Tuning a minibinder against a Gracilibacillus replication initiation protein

The target is a replication initiation protein from Gracilibacillus, possibly just one domain of it.

Target sequence: MRYLDTHEWELASRFLFMSMALRVIKHDLAQLQQNMPFKINEPYITLLKQIEKKATIERRELQKQLYKEKIQVTTLEKKESFTTYLFTCKGKEEKRNYFNPAIRKKVELILNEWILKESESMNKPEKRKAPVLPRQA

The starting design is a 90-residue minibinder: SEEEEDIDKIYQMLDNLRSIKDVENSPEPEKYLAFEGEEEEDEGDGEEGRKKRKKRAKRLLRRMKRKLKKKIRKFIKSKGLEKYLPLIDQ

In silico complex, binder last:
Amino acid sequence: MRYLDTHEWELASRFLFMSMALRVIKHDLAQLQQNMPFKINEPYITLLKQIEKKATIERRELQKQLYKEKIQVTTLEKKESFTTYLFTCKGKEEKRNYFNPAIRKKVELILNEWILKESESMNKPEKRKAPVLPRQA
Amino acid sequence: SEEEEDIDKIYQMLDNLRSIKDVENSPEPEKYLAFEGEEEEDEGDGEEGRKKRKKRAKRLLRRMKRKLKKKIRKFIKSKGLEKYLPLIDQ
């Protein structure tokens, strides 16, 4: 029987895959800055830096929600084709085994969402960075 | 309960089976597969190389589907939950 309801499950899995997407962004950003594989690289580097910044904030907000609802997600085992995660909710534990290519597809969907959102933000003047308080996280 | 845990495992394995099918049915399934230590220098970044990678990816995904289906069947039978067997072919 499932220990997380539909909402809790969606929240936990969103956090899990968003965290992976952030790691992918960090990796891809490092590759772009180091290898410069295109004729013009700066727009992609700028885009990924902005996404990384906002994704870090959004991940932190999700982490607060998970903490409030007593949900934790940890990696138990990574195999070539499958990865097992441990979900804990209110002291109860649930293990989930995921097909790694499907994980990559889910992560790609999140990256696509972030790219579209950032593109819209760049086209709207009201979405400029607010200098109200230094953002240190 | 033990039966509830077994049923949850069945559904998790079925979700994974569906995930393999979803990747297989993607336009470019090969881009989601990691091939360890393989740096295939196909000069065919063109259509020929793309066809080879796609064919390899589909072959791998079919093998994984068969392997997982066998696992699910064995698990279901070992627990006496045969009423869940039809779900494998959906």
């Amino acid at each position: 029987m499932r220990y997380l309801d539909t909402h809790e499950w969606e929240l936990a899995s969103r956090f899990l895959f968003m965290s992976m997407a952030l790691r992918v962004i960090k990796h891809d950003l490092a590759q772009l800055q180091q290898n410069m594989p295109f004729k013009i690289n700066e727009p992609y580097i700028t885009l990924l830096k902005q996404i990384e910044k906002k994704a870090t904030i959004e991940r932190r907000e999700l982490q607060k929600q998970l903490y409030k609802e007593k949900i934790q997600v940890t990696t138990l085992e990574k195999k070539e084709s499958f990865t097992t995660y441990l979900f804990t909710c209110k002291g109860k534990e649930e293990k989930r085994n995921y097909f790694n290519p499907a994980i990559r597809k889910k992560v790609e969907l999140i990256l696509n969402e972030w790219i579209l959102k950032e593109s819209e933000s760049m086209n709207k003047p009201e979405k400029r960075k607010a200098p109200v308080l230094p953002r240190q996280a | 309960s033990e039966e509830e845990e077994d049923i949850d495992k069945i559904y998790q394995m079925l979700d994974n089976l569906r995930s393999i099918k979803d990747v297989e049915n993607s336009p470019e399934p090969e881009k989601y597969l990691a091939f360890e230590g393989e740096e295939e220098e196909d000069e065919g970044d063109g259509e020929e190389g793309r066809k080879k990678r796609k064919k390899r990816a589909k072959r791998l995904l079919r093998r994984m589907k068969r392997k997982l289906k066998k696992k699910i069947r064995k698990f279901i039978k070992s627990k006496g939950l045969e009423k869940y067997l039809p779900l494998i072919d959906q």

The site on the target spans strand residues, including Phe82, Asn97 and Phe99, and a helix carrying Pro101, Ala102, Arg104, Lys105 and Glu108. The binder's first helix reaches across both parts, its second meets the target helix, and its third touches target Phe99. Every structure and binding outcome here is computed, and none is measured.

Each trial makes substitutions in the best binder so far, called the template.

Problem: Are Glu5Leu and Tyr32Asp predicted to make this binder stickier to the target?

Solution: No, far less sticky in the prediction. Binder Tyr32, in the second helix, rests against target Pro101, Arg104, Lys105 and Glu108 and hydrogen-bonds to Glu108, while binder Glu5 only grazes target Met1. The variant has no reliable pose. Replacing a ring with a negative charge beside a glutamate is the likelier cause, though the substitutions are not separated.

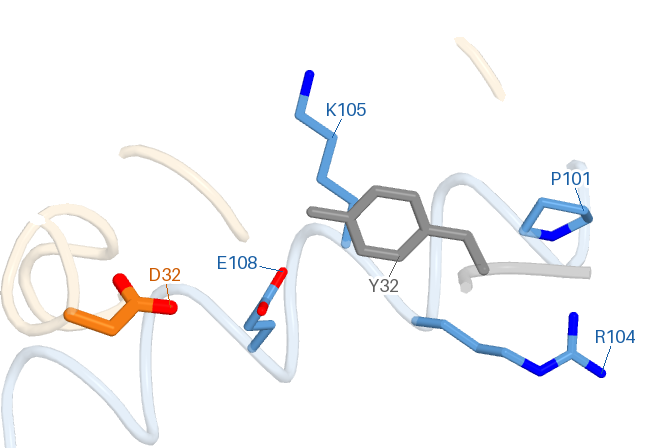
Tyr32Asp is laid onto the template's pose, with the old side chain gray, the new one orange and target Pro101, Arg104, Lys105 and Glu108 blue. In every panel, a dashed line is a polar contact in that particular model; the description keeps to bonds found in a majority of the models.

Problem: What do Lys31Arg and Tyr32Phe do to complex formation?

Solution: Complex formation is predicted to be disfavoured. Binder Lys31 forms a salt bridge with target Glu108, which also partners binder Tyr32. Arginine keeps the charge but changes its shape, and phenylalanine keeps the ring but lacks the hydroxyl. Either could explain why the binder's placement becomes uncertain.

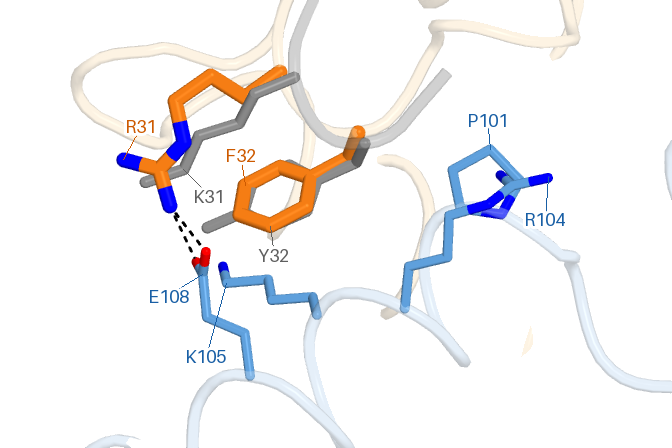
Lys31Arg and Tyr32Phe appear with target Pro101, Arg104, Lys105 and Glu108.

Problem: Should Glu4Ile go into the affinity-maturation round?

Solution: It is optional, as predicted binding seems unaffected, and the template stays. Binder Glu4, early in the first helix, has no lasting target contact. Isoleucine reaches target Met1, but that touch apparently adds little.

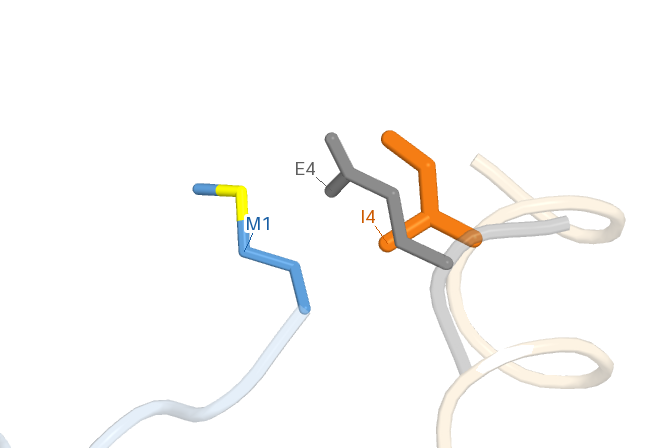
Glu4Ile appears with target Met1.

Problem: How does Glu4Phe compare with the template?

Solution: It probably matches the template in modelled binding, and is not kept. Like the glutamate, the ring finds no steady partner on the target, suggesting that this position matters little to the interface.

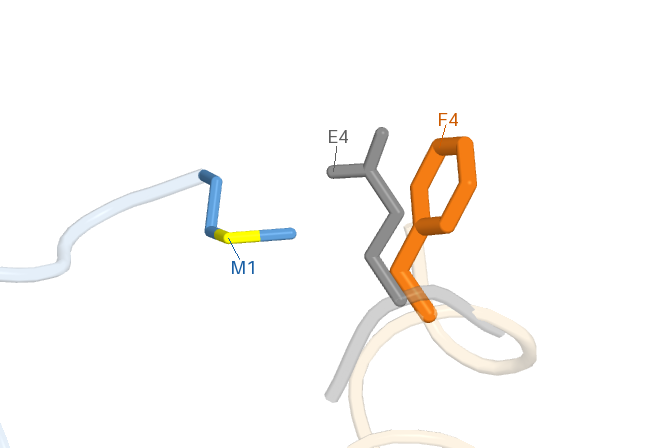
Glu4Phe appears with target Met1.

Problem: Is the Ile20Trp variant worth pursuing for binding?

Solution: No, it is predicted to bind far worse. Binder Ile20, in the first helix, lies against target Phe99, and with tryptophan no convincing complex emerges. Both are hydrophobic, so the much larger side chain may simply not fit.

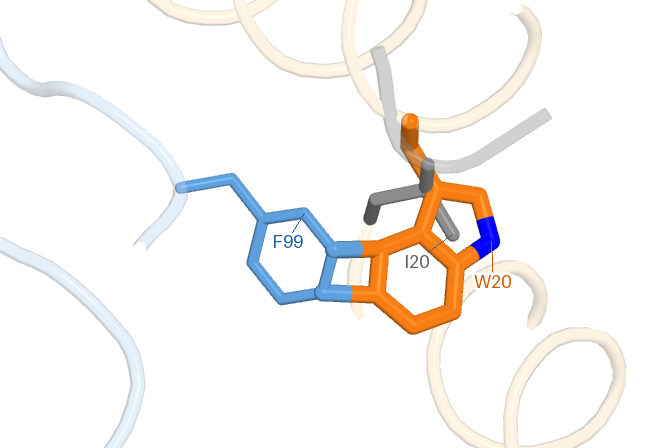
Ile20Trp appears with target Phe99.

Problem: Are Asn16Met and Glu24Asp expected to make the binder stickier?

Solution: Yes, far stickier by prediction, and both enter the template. Binder Asn16, in the first helix, touches target Phe82 and hydrogen-bonds to the backbone of target Asn97. Methionine packs against both, plausibly because its flexible, nonpolar chain suits the aromatic surface. Along the same helix, Gln12 now meets target Lys95, Asp15 meets target Asn97, and Ser19 hydrogen-bonds to the backbone of target Phe99. Binder position 24 has no steady contact before or after, so methionine is the likelier contributor, although neither substitution is tested alone.

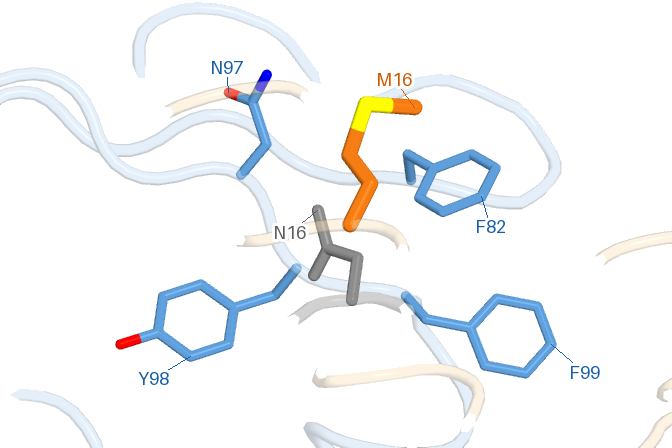
Asn16Met appears with target Phe82, Asn97, Tyr98 and Phe99.

Problem: How do Ser19Trp and Tyr32Phe affect complex formation?

Solution: It is predicted to be strongly disfavoured. Binder Ser19 nestles against target Tyr98 and Phe99 while bonding to the backbone there. Tryptophan may crowd that spot, but binder position 32 also loses its hydroxyl, so the lack of a dependable pose cannot be assigned to either.

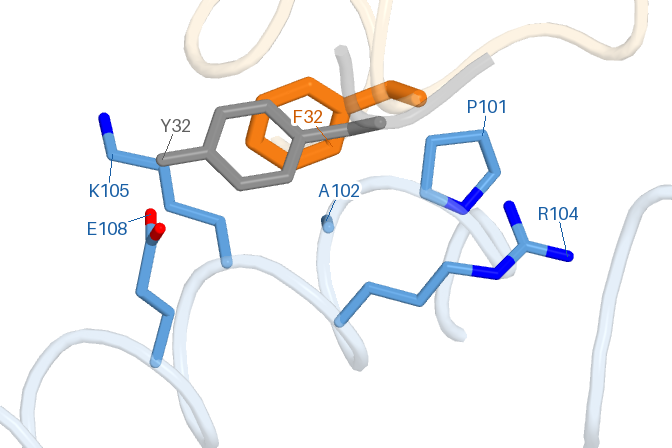
Tyr32Phe is laid onto the template's pose by target Pro101, Arg104, Lys105 and Glu108.

Problem: Do Lys31Glu and Leu61Ser belong in the affinity-maturation round?

Solution: No, they seem to undermine predicted binding severely, leaving no clear docking position. Glutamate puts a like charge where binder Lys31 pairs with target Glu108. Serine removes the greasy side chain that binder Leu61, in the third helix, lays on target Phe99. Repulsion and lost packing may both contribute.

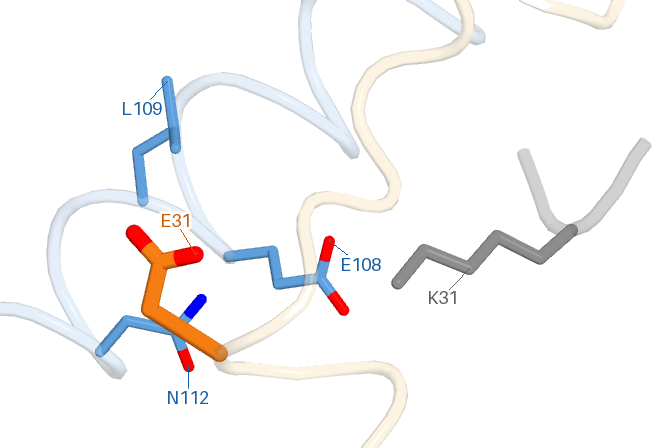
Lys31Glu is laid onto the template's pose by target Glu108, Leu109 and Asn112.

Problem: How does Glu30Gln fare against the template?

Solution: It is predicted to underperform by a wide margin. Binder Glu30, in the second helix, has no steady target contact, yet with its neutral counterpart the binder cannot be placed confidently. The contacts do not explain this.

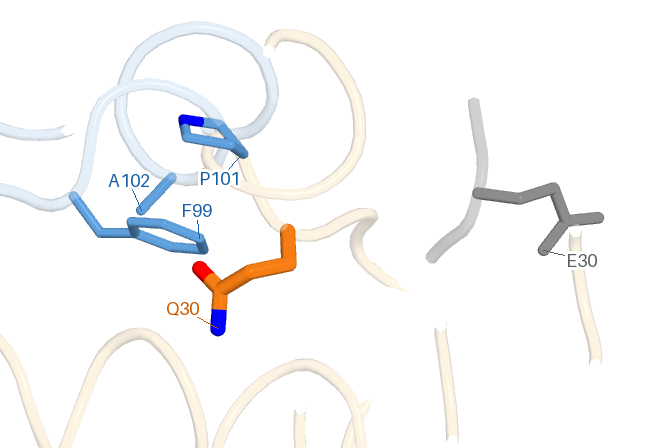
Glu30Gln is laid onto the template's pose with target Phe99, Pro101 and Ala102.

Problem: Is the variant with Ser19Asp and Ile20Met worth pursuing?

Solution: No, its computed binding is far worse. Methionine keeps the contacts binder Ile20 now makes with target Phe82 and Phe99. Aspartate gives up serine's packing and hydrogen bond on the strand and touches target Ala102 instead. Binder Asp15 also leaves target Asn97, and binder Asp22 loses its packing and salt bridge with target Lys105. The contacts point toward position 19 without clearing methionine.

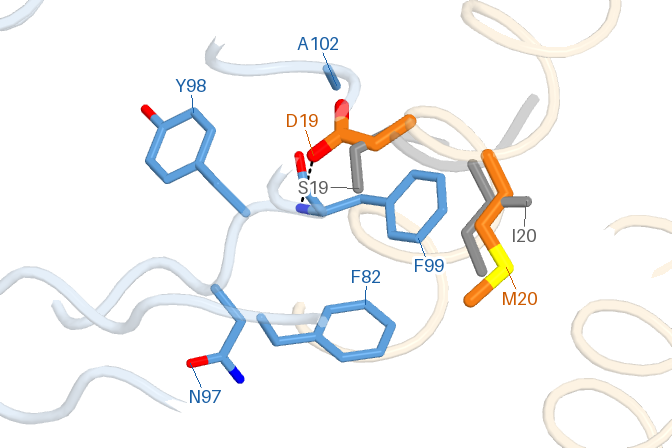
Ser19Asp and Ile20Met appear with target Phe82, Tyr98, Phe99 and Ala102.

Problem: Are Lys9Leu and Ser19Asp predicted to make the binder stickier?

Solution: No, it is modelled as less sticky. Binder position 9 has no steady contact either way, and aspartate again trades the strand for target Ala102. Binder Glu36 gains a salt bridge with target Arg104, but binder Gln12, Asp15 and Ile20 lose target Lys95, Asn97 and Phe82, respectively. The repeated shift suggests that a carboxylate cannot replace serine's hydroxyl, though Ser19Asp is never tested alone.

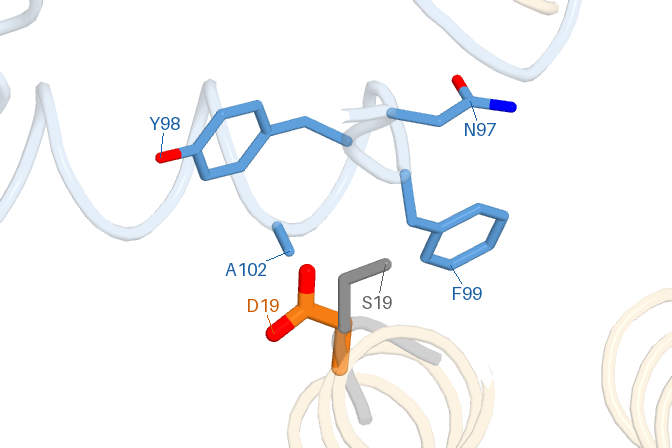
Ser19Asp appears with target Asn97, Tyr98, Phe99 and Ala102.

Problem: What does Ile20Gln do to complex formation?

Solution: Complex formation is predicted to be heavily disfavoured. Glutamine still touches target Phe82 and Phe99, but binder Ser19 stops packing against target Phe99 and binder Met64 loses target Phe82. A polar amide is probably a poor partner for these rings, even when it reaches them.

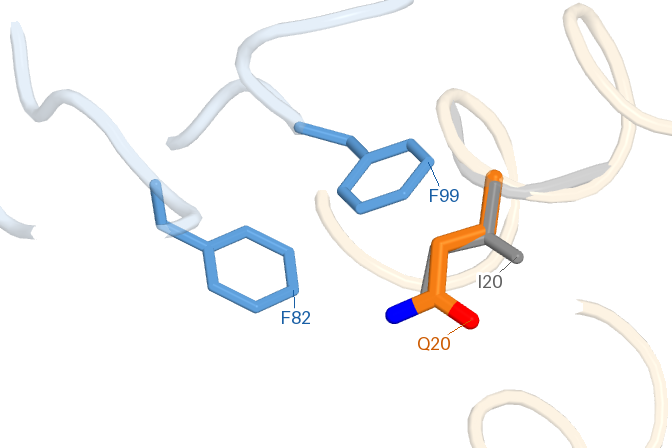
Ile20Gln appears with target Phe82 and Phe99.

Problem: Should Met16His go into the affinity-maturation round?

Solution: No, it seems to weaken modelled binding greatly. Binder Met16 lies against target Phe82 and Asn97, whereas the histidine variant has no trustworthy pose. Histidine is polar, like the original asparagine, and its rigid ring may fit less readily than methionine's chain.

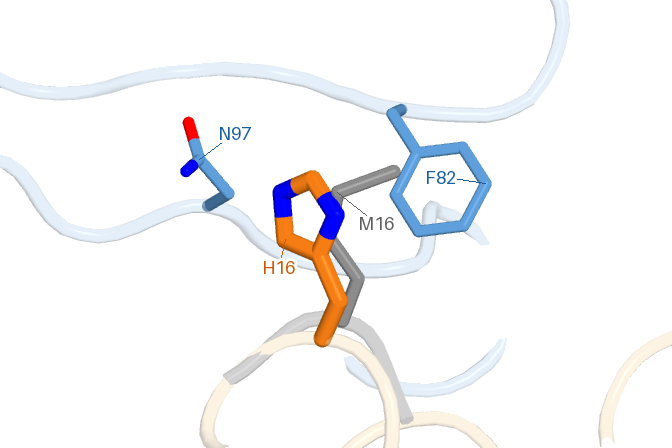
Met16His appears with target Phe82 and Asn97.

Problem: How does Pro27Glu measure up to the template?

Solution: It is predicted to outperform the template and takes its place. Binder position 27 lies in the loop between the first and second helices, and neither residue makes steady target contact. Removing proline might relax the loop, but the contacts offer no explanation.

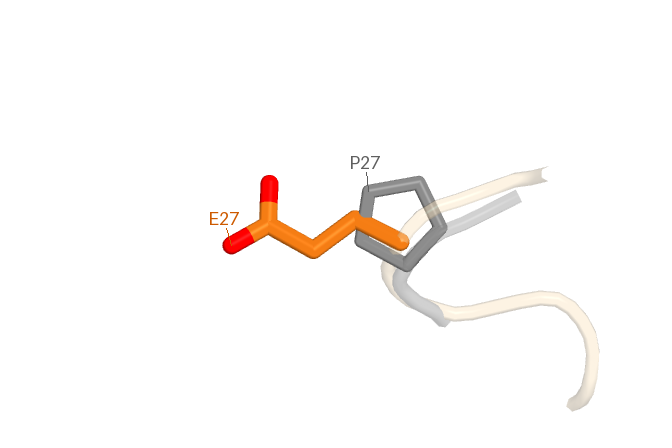
Pro27Glu appears with no target residue close enough to draw.

Problem: Is the Gln12Asn variant worth pursuing for binding?

Solution: No, it is expected to bind far worse. Binder Gln12 leans on target Lys95, while asparagine only brushes target Arg2, Lys95, Arg96 and Asn97. Binder Glu36 picks up target Pro101, but a hydrogen bond between the backbones of binder Met16 and target Asn97 disappears. With the same amide on a shorter chain, reach is the likely issue.

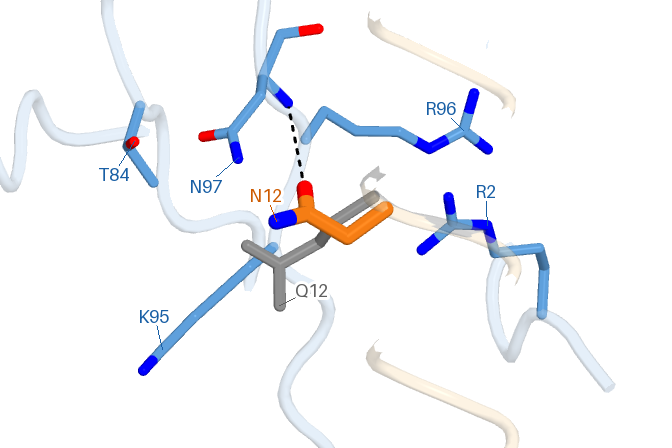
Gln12Asn appears with target Arg2, Lys95, Arg96 and Asn97.

Problem: Is Asp6Asn expected to make the binder stickier?

Solution: No, about equally sticky in the prediction, so the template stays. Neither residue at this early position in the first helix holds on to the target, and the charge appears dispensable.

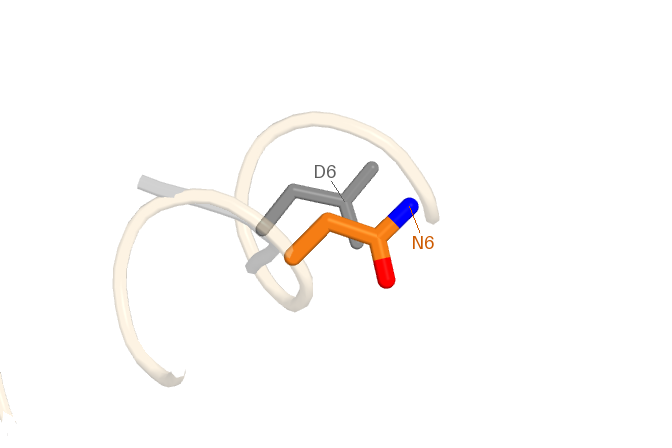
Asp6Asn appears with no target residue close enough to draw.

Problem: How do Tyr11Arg and Tyr32Phe affect complex formation?

Solution: It is predicted to be strongly disfavoured. Binder Tyr11 rests on target Met1 and Arg2, and its backbone hydrogen-bonds to that arginine. The variant has no settled pose. A new positive charge could repel target Arg2, while binder Phe32 has no hydroxyl to offer target Glu108. Their shares of the loss are unknown.

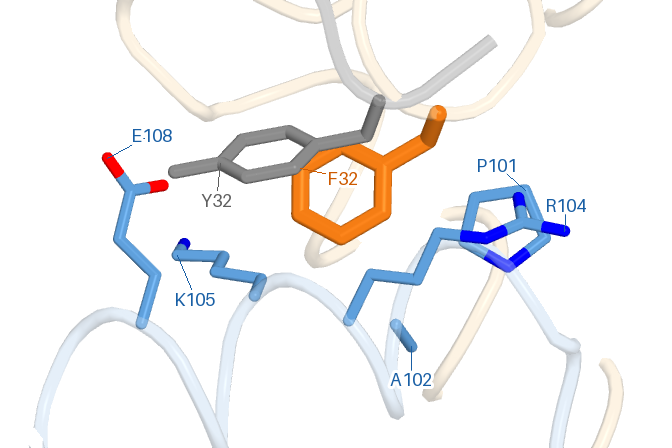
Tyr32Phe is laid onto the template's pose by target Pro101, Arg104, Lys105 and Glu108.

Problem: Does Ser19His belong in the affinity-maturation round?

Solution: No, it seems to undermine predicted binding sharply. Binder Ser19 fits against target Tyr98 and Phe99, and histidine leaves the complex without a reliable arrangement. This substitution stands alone, strengthening the inference that the spot needs a small side chain able to hydrogen-bond to the target backbone.

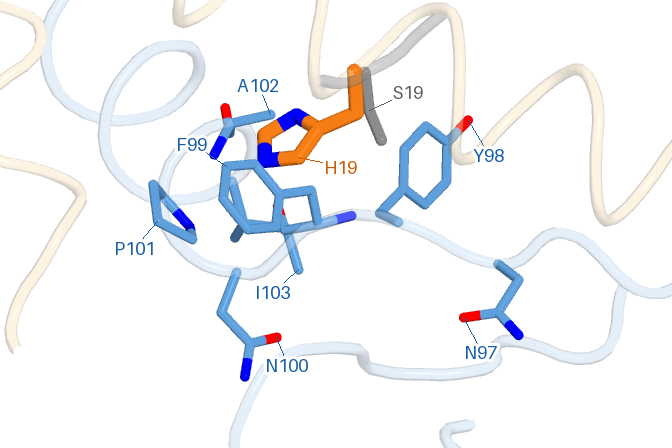
Ser19His appears with target residues Asn97 through Ile103.

Problem: How does Asp8Arg compare with the template?

Solution: It probably underperforms the template in computed binding. Binder Asp8, in the first helix, hydrogen-bonds to the backbone of target Met1, while arginine bonds to target Tyr3 instead. Binder Tyr11 loses its hydrogen bond to target Arg2, and target Asn97 loses both its packing with binder Asp15 and its backbone bond with binder Met16. The longer, positive side chain may nudge the helix out of place.

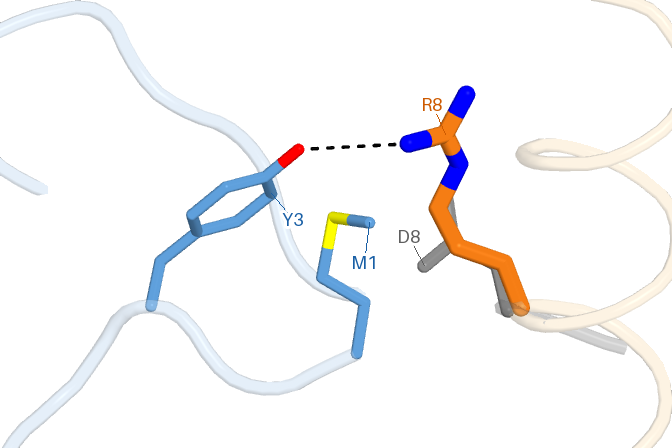
Asp8Arg appears with target Met1 and Tyr3.

The best design overall carries Asn16Met, Glu24Asp and Pro27Glu. It is predicted to bind far better than the starting design, with a confidently modelled interface.

Final sequence: SEEEEDIDKIYQMLDMLRSIKDVDNSEEPEKYLAFEGEEEEDEGDGEEGRKKRKKRAKRLLRRMKRKLKKKIRKFIKSKGLEKYLPLIDQ

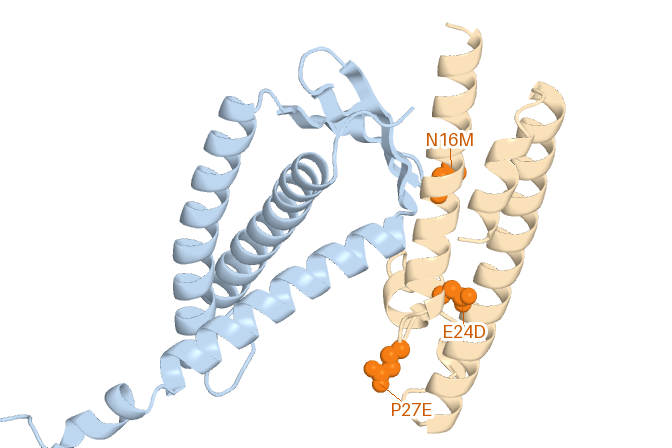
The final complex shows the target in pale blue and the binder in pale orange, with side chains that differ from the start as orange spheres.

For this target, the predictions favour a nonpolar patch over its Phe82 and Phe99, supplied by binder Met16 and Ile20 with support from Val23, Leu33, Leu61 and Met64. Beside that patch, they favour a small serine at binder position 19, bonded to the target backbone. Earlier in the same helix, glutamine at 12 reaches target Lys95, while Asp8 and Tyr11 hold the target's first residues.

On the target helix, the favoured arrangement has binder Tyr32 lying across the surface and joining the positive Lys31 at target Glu108. Binder Asp22 and Glu36 add salt bridges to target Lys105 and Arg104. Every variant altering binder position 31 or 32 is predicted to bind worse, although each carries two substitutions.

The predictions argue against bulk or charge at binder position 19, a very large or polar residue at 20, histidine at 16, a shorter chain at 12 and arginine at 8. Positions 4 and 6 tolerate the substitutions tried, but a lack of contact does not guarantee freedom: the predictions favour glutamate at both 27 and 30, though neither steadily touches the target.